# A minibinder against a ParB-like nuclease domain protein

The target was a ParB-like nuclease domain-containing protein from a Solirubrobacterales bacterium. Its site was largely helical, with adjoining strands and loops, and mixed hydrophobic side chains with charged ones.

Target sequence: MFSSFNARATGLPILDAQADFRRARRGHRAMRVARWFTRKRGCACPLTLTDSEAGNGGVTRLEVVPLDSIVGTVEPTAQFDASFRPASETLRWRWEQIALAHRKGHALPPIVVRKRPEGYYVVDGRHRVSVARALGHRDIDAWVTGRR

Starting binder, 69 residues with three helices: PPWENRKKLTKKEIKELKKVHKIKRKMTAEIQKAYKDGKISKKEFRELIEAVEKIFEPIFKPYQEDILS

Modelled complex:
């Protein structure tokens, strides 16, 4: 089946980051085809958190969060599918830059998430989640915002 | 929280960065074609790809904080 990681990396980060985006886009298109054959319709988007609270005045803490536990986003997005694969070519320029930075060994800023019983919802860092998943990472650094 | 007050790229900046990125991709594609066609050696191929990165890295660097967030 589809692999989330390309084992044939060239060792040239600029080219490998370009290949990373192509592979992620292929994965997204394959998901779209599969949904068509199973008669699923509508957006294959990440879950959206319904949150009536204003501001970010809750407790925050830095955690290492499993990527598989990230189930959605605080605000709706069509930029990514439910597995956070890039859904559009318009993401290429930013997405490839993030992948390049990762492949060059640069530290990326922690994402920001909100925790719920069913999983985490991304407040900030959707592109970083998408790239981390595409590179086969198991977890990601995150500020976890807690409000109740 | 720092993420709430982070400066965002303007529409003009995004448009320009997209154009720069497209040029970078075109340059890497031309180098890959030259290597595939046997016009340059493997050593030359690697050197040229690395040179592209050295050319473009400073162009993106001023915007890196927003790009990587």
């Amino acid at each position: 089946m589809f692999s989330s990681f390309n084992a044939r990396a060239t060792g040239l980060p600029i080219l490998d980051a370009q290949a990373d985006f192509r592979r992620a886009r292929r994965g997204h298109r394959a998901m779209r085809v599969a949904r068509w054959f199973t008669r699923k319709r509508g957006c294959a988007c990440p879950l959206t958190l319904t949150d009536s609270e204003a501001g970010n005045g809750g407790v925050t803490r830095l955690e290492v969060v499993p990527l598989d536990s990230i189930v959605g986003t605080v605000e709706p997005t069509a930029q990514f599918d439910a597995s956070f694969r890039p859904a559009s070519e318009t993401l290429r320029w930013r997405w490839e830059q993030i992948a390049l930075a990762h492949r060059k060994g640069h530290a990326l800023p922690p994402i920001v998430v909100r925790k719920r019983p069913e999983g985490y919802y991304v407040v900030d860092g959707r592109h970083r989640v998408s790239v981390a998943r595409a590179l086969g990472h198991r977890d990601i650094d995150a500020w976890v915002t807690g409000r109740r | 929280p720092p993420w709430e007050n982070r400066k965002k790229l303007t529409k003009k900046e995004i448009k320009e960065l997209k154009k720069v990125h497209k040029i970078k991709r075109k340059m890497t594609a031309e180098i890959q074609k030259a290597y595939k066609d046997g016009k340059i050696s493997k050593k030359e191929f690697r050197e040229l790809i690395e040179a592209v990165e050295k050319i473009f890295e400073p162009i993106f660097k001023p915007y890196q904080e927003d790009i990587l967030s």

All structures and binding effects described here were computed rather than measured. Each candidate was made from and compared with the baseline, the best design up to that point.

## The helices and the C-terminal end

The first candidate had glutamine in place of binder Glu13, a first-helix residue with no lasting target contact. Predicted binding improved, and the mutation was kept. Gln13 made no steady contact either, so the contacts did not explain the gain.

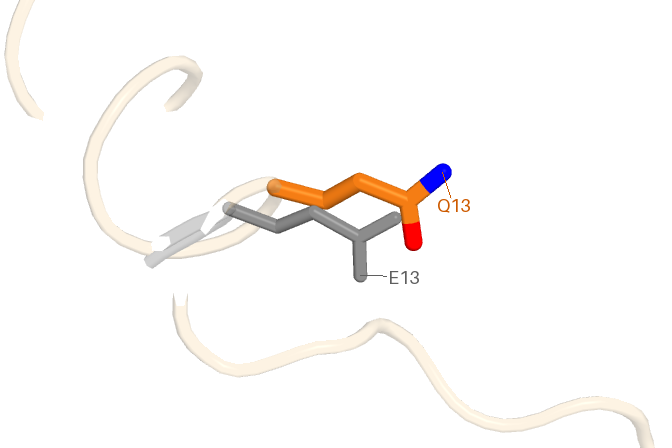
Glutamine (orange) in place of Glu13 (gray), with no target residue (blue in the close-ups) near enough to draw. In every panel, a dashed line is a polar contact in that particular model; the discussion ignores those that don't recur across predictions.

Aspartate and tryptophan next replaced Glu53 and Glu57, both salt-bridged to target Lys104, while aspartate and serine replaced Ile67 and Leu68. Ile67 had touched target Gln97, and Leu68 target Ile98, Ala101 and Leu108. Predicted binding fell sharply, with no reliable bound arrangement. Losing the hydrophobic pair was a plausible cause, though not isolated.

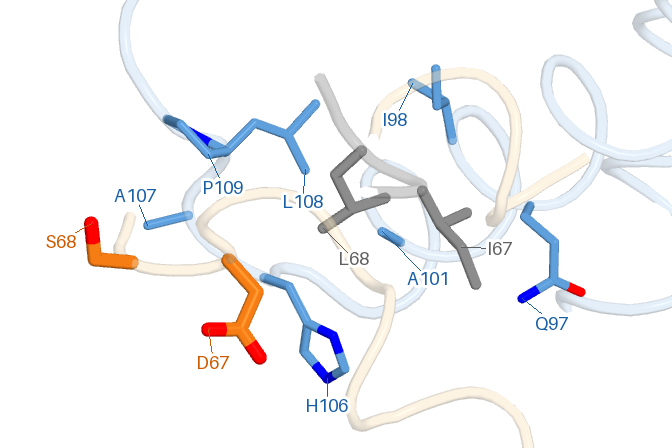
Serine for Leu68 and aspartate for Ile67, overlaid on the earlier pose near target Gln97, Ile98, Ala101 and Leu108.

Asparagine in place of His21, which touched target Trp93 and hydrogen-bonded to Glu96, came with glutamate in place of Asp66, whose backbone bonded to target Arg94. The pair improved predicted binding and entered the baseline. Asn21 kept both partners, Glu66 only grazed Arg94, and binder Leu9 reached Trp93. The smaller amide may have fitted better, but either mutation could have been responsible.

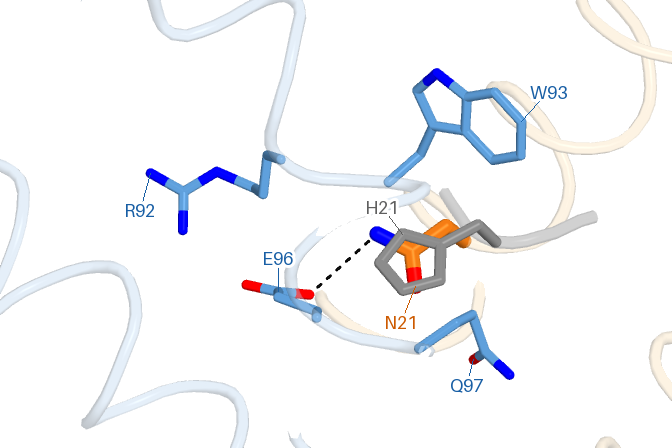
Asparagine for His21, beside target Trp93 and Glu96.

Another candidate put tryptophan in place of Leu17 (on target Trp93), arginine for Lys24 (target Ile14 and Gln97), tyrosine for Phe45 (target Leu12 and Leu15) and arginine for Glu66 (near target Arg94). Predicted binding was greatly reduced. Trp17 added target Gln97, but Asn21 lost both partners, Leu9 left Trp93 and Tyr45 lost Leu12, suggesting that added bulk disturbed the fit.

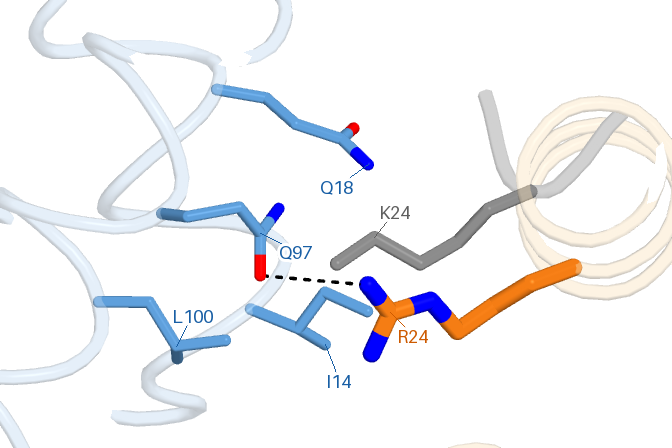
Arginine for Lys24, near target Ile14 and Gln97.

Methionine and threonine replaced Pro1 and Ser41, loop residues without steady target partners. Predicted binding was essentially unchanged. Met1 reached target Thr60, apparently to little effect.

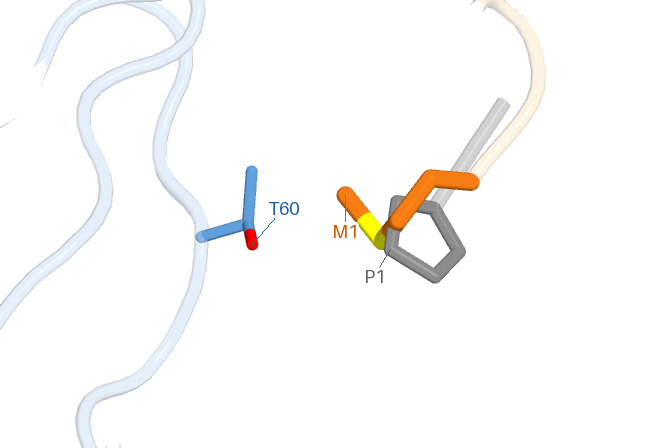
Methionine for Pro1, beside target Thr60.

## The helical face toward target Trp93 and Lys104

Lysine went in place of binder Ile14 (on target Trp93), glycine for Asn21 (target Trp93 and Glu96), valine for Thr28 (target Ile14, Leu15 and Gln18) and glycine for Glu57 (target Lys104). A large reduction in predicted binding followed, and the binder could not be placed with confidence. Glycines may have destabilized the helices, and valine lacks the hydroxyl for a hydrogen bond to Gln18.

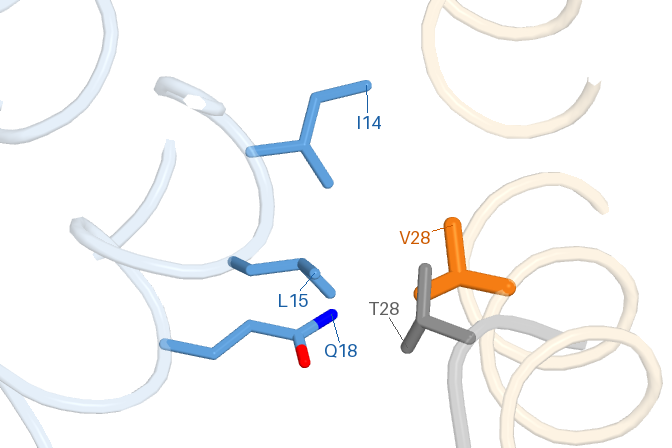
Valine for Thr28, near target Ile14, Leu15 and Gln18.

Tyrosine and tryptophan replaced Lys18 and Asn21, both on target Trp93, alongside asparagine for Thr28 and glutamine for Phe60, which lay against target Gln97. Predicted binding dropped steeply. Both new rings touched Trp93, but the hydrogen bonds to target Glu96 and Gln18 disappeared, and Asn28 and Gln60 made only glancing contact. Aromatic bulk seemingly could not replace the earlier fit.

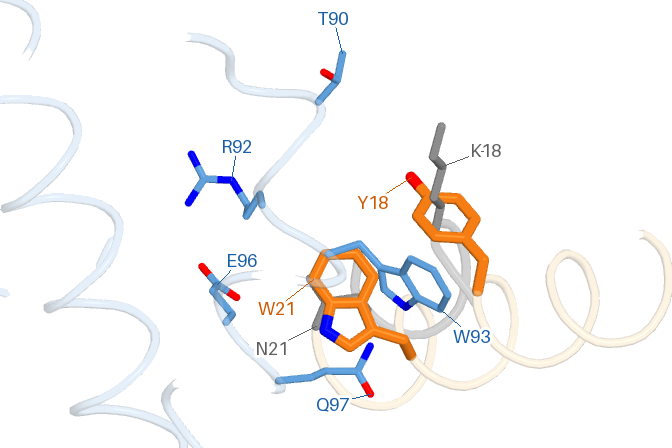
Tryptophan for Asn21 and tyrosine for Lys18, around target Arg92, Trp93 and Gln97.

Histidine in place of Glu53, a salt-bridge partner of target Lys104, was paired with tyrosine in place of Phe60, on target Gln97. Predicted binding stayed about level. His53 hydrogen-bonded to Lys104 and Tyr60 retained Gln97. Both salt bridges to Lys104 were gone, suggesting that a neutral polar contact could serve.

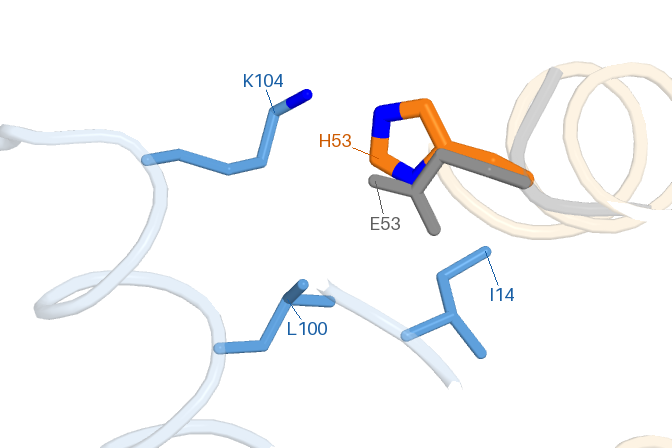
Histidine for Glu53, near target Leu100 and Lys104.

Serine alone then replaced Glu57, the other partner of target Lys104. There was no appreciable change in predicted binding. Ser57 scarcely reached the lysine, so this salt bridge appeared dispensable.

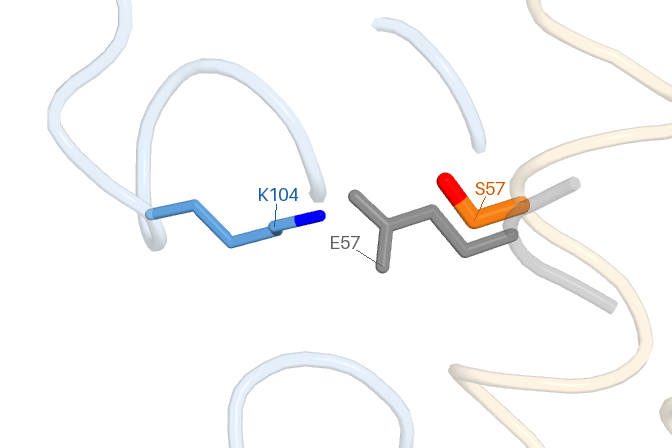
Serine for Glu57, beside target Lys104.

Serine for Glu57 returned with aspartate for Glu53, glutamine for Lys24 (on target Ile14 and Gln97) and phenylalanine for Glu16 (no steady partner). Predicted binding improved, and all four were carried forward. Asp53 formed a salt bridge and Ser57 a hydrogen bond with target Lys104, Gln24 kept only Ile14, and Phe16 found no partner. Serine alone had been neutral, so the gain probably needed at least one other mutation.

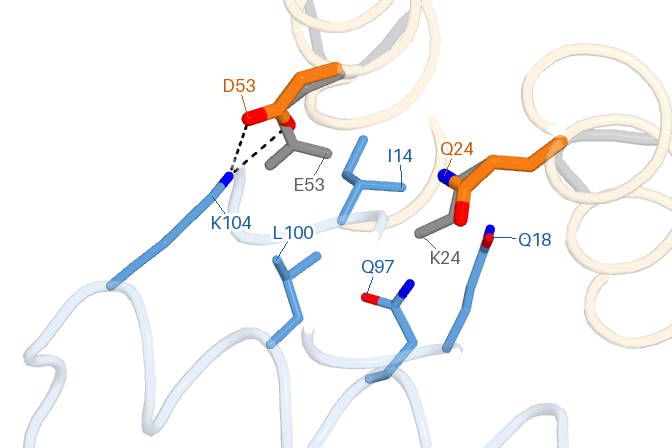
Glutamine for Lys24 and aspartate for Glu53, near target Ile14, Gln97 and Lys104.

Threonine in place of Leu17, on target Trp93, accompanied leucine in place of Gln64, which had no steady contact. This strongly reduced predicted binding. Thr17 still touched Trp93 and Leu64 brushed target Gln97, but binder Ile67 and Ser69 lost their backbone bonds to target Arg94. A displaced C-terminal end or threonine's poorer helix propensity might have been the cause.

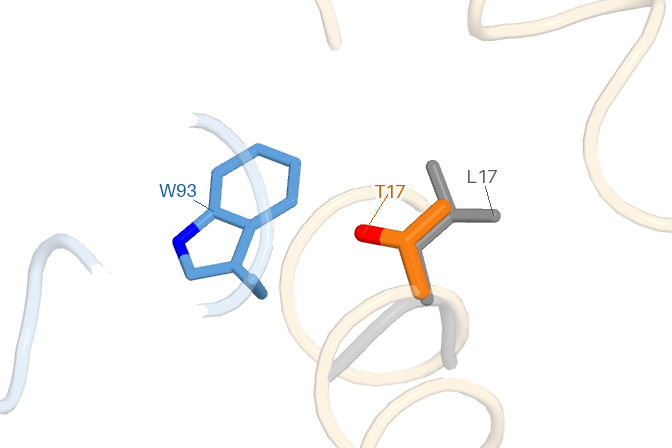
Threonine for Leu17, beside target Trp93.

Next came arginine for Lys18 (on target Trp93), tyrosine for Phe60 (target Gln97), proline for Glu66 (near target Arg94) and glutamate for Ser69 (backbone-bonded to Arg94). Predicted binding was much reduced, and no dependable complex emerged. Tyr60 had been tolerated before, and proline distorting the third helix was one possible explanation.

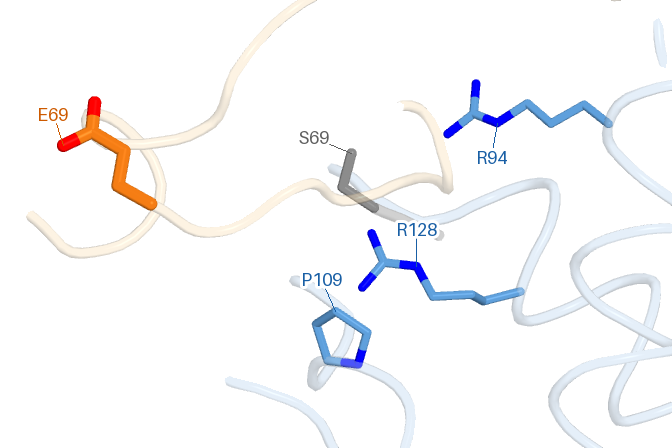
Glutamate for Ser69, overlaid on the earlier pose near target Arg94, Pro109 and Arg128.

## The N-terminal loop and other helical contacts

Asparagine replaced Arg6, salt-bridged to target Asp124, and glutamine replaced Leu9, on target Trp93. Predicted binding was reduced. Asn6 had no steady partner and Gln9 only skimmed target Trp93 and Arg94, so either loss could have mattered.

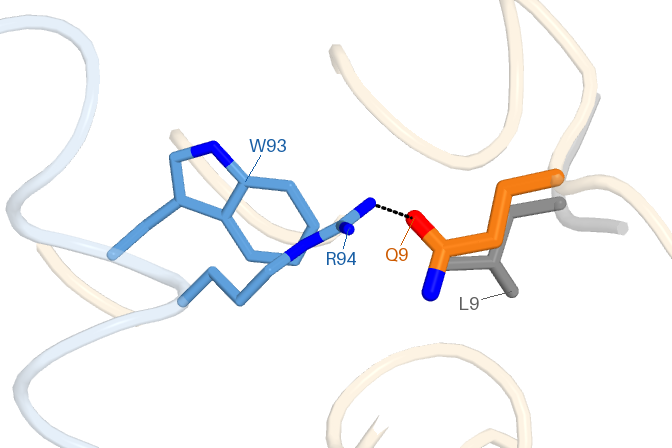
Glutamine for Leu9, near target Trp93 and Arg94.

Valine in place of binder Ile14, on target Trp93, was combined with glutamine in place of Arg25, on target Gln18 and Arg92. The combination reduced predicted binding. Val14 still met Trp93, while Gln25 traded its packing for a hydrogen bond to target Glu96. The shorter side chains may have covered less surface, outweighing relief of repulsion from Arg92.

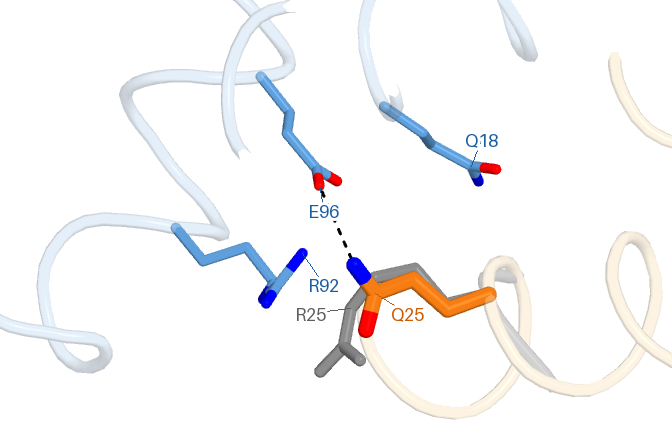
Glutamine for Arg25, among target Gln18, Arg92 and Glu96.

Methionine replaced Trp3, which lay on target Thr60, Val112, Trp143 and Thr145, and asparagine replaced Phe60, on target Gln97. Predicted binding hardly moved. Asn60 kept its partner. Met3 held none, but binder Pro2 settled against Val112 and Trp143, perhaps compensating.

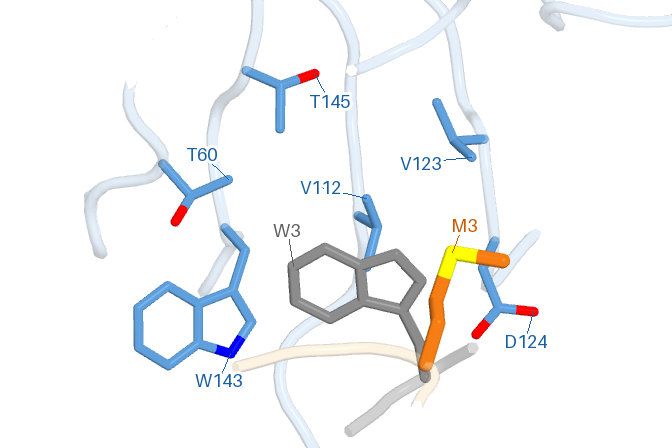
Methionine for Trp3, near target Val112, Trp143 and Thr145.

Isoleucine in place of Arg46, a second-helix residue on target Leu12, left predicted binding about the same. Ile46 kept that contact while binder Glu50 lost it, suggesting that arginine's charge was unnecessary.

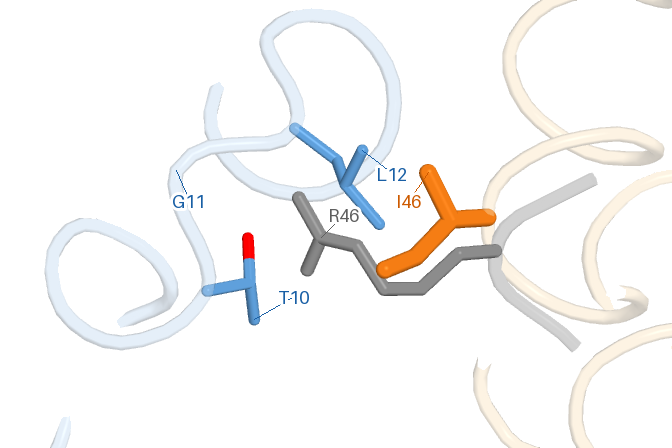
Isoleucine for Arg46, beside target Thr10, Gly11 and Leu12.

Histidine replaced Arg6, which paired with target Asp124 but sat near the like-charged target Arg128. Predicted binding was effectively unchanged, although His6 made no steady contact. The salt bridge thus seemed expendable, pointing toward Leu9 as the costlier loss in the earlier pair.

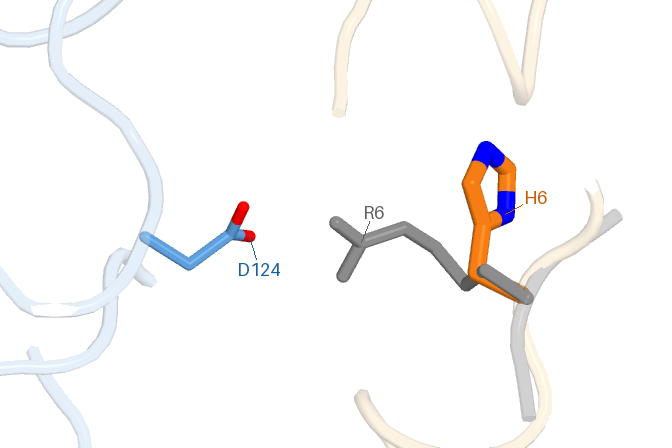
Histidine for Arg6, near target Asp124.

## The whole interface

The best design carried Gln13, Phe16, Asn21, Gln24, Asp53, Ser57 and Glu66. Its predicted binding was greatly improved over the start, and its interface was modelled with confidence.

Final sequence: PPWENRKKLTKKQIKFLKKVNKIQRKMTAEIQKAYKDGKISKKEFRELIEAVDKIFSPIFKPYQEEILS

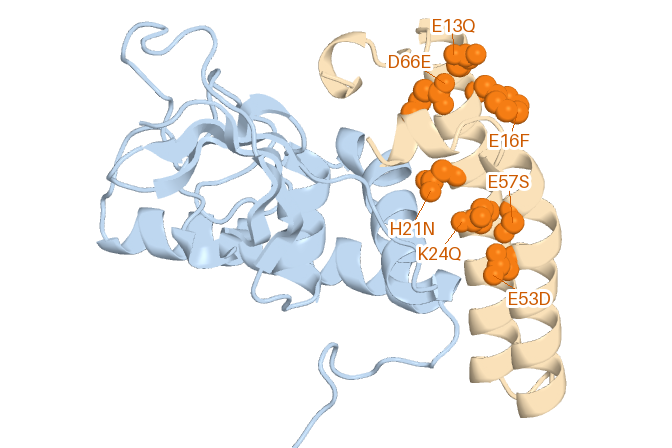
The final complex, with the target pale blue, the binder pale orange and the mutated side chains as orange spheres.

The predictions favored a binder that surrounded target Trp93 with the aliphatic chains of Leu9, Ile14, Leu17 and Lys18, with a compact polar residue at 21 bonding to target Glu96. They favored keeping the long Arg25, Thr28 for its bond to target Gln18, and hydrophobic Phe45 and Ile49 over target Leu12 and Leu15, although Ile49 was never varied. Hydrophobic Ile67 and Leu68 appeared to anchor the C-terminal end, with backbone bonds to target Arg94 and Arg128. Short acidic or polar residues at 53 and 57 suited target Lys104, while binder positions 3, 6, 46 and 60 tolerated some substitution.

The predictions disfavored candidates with bulky rings crowding target Trp93, polar replacements for the aliphatic contacts, or glycine or proline introduced into helices. Because those mutations came in groups, each warning remained an inference.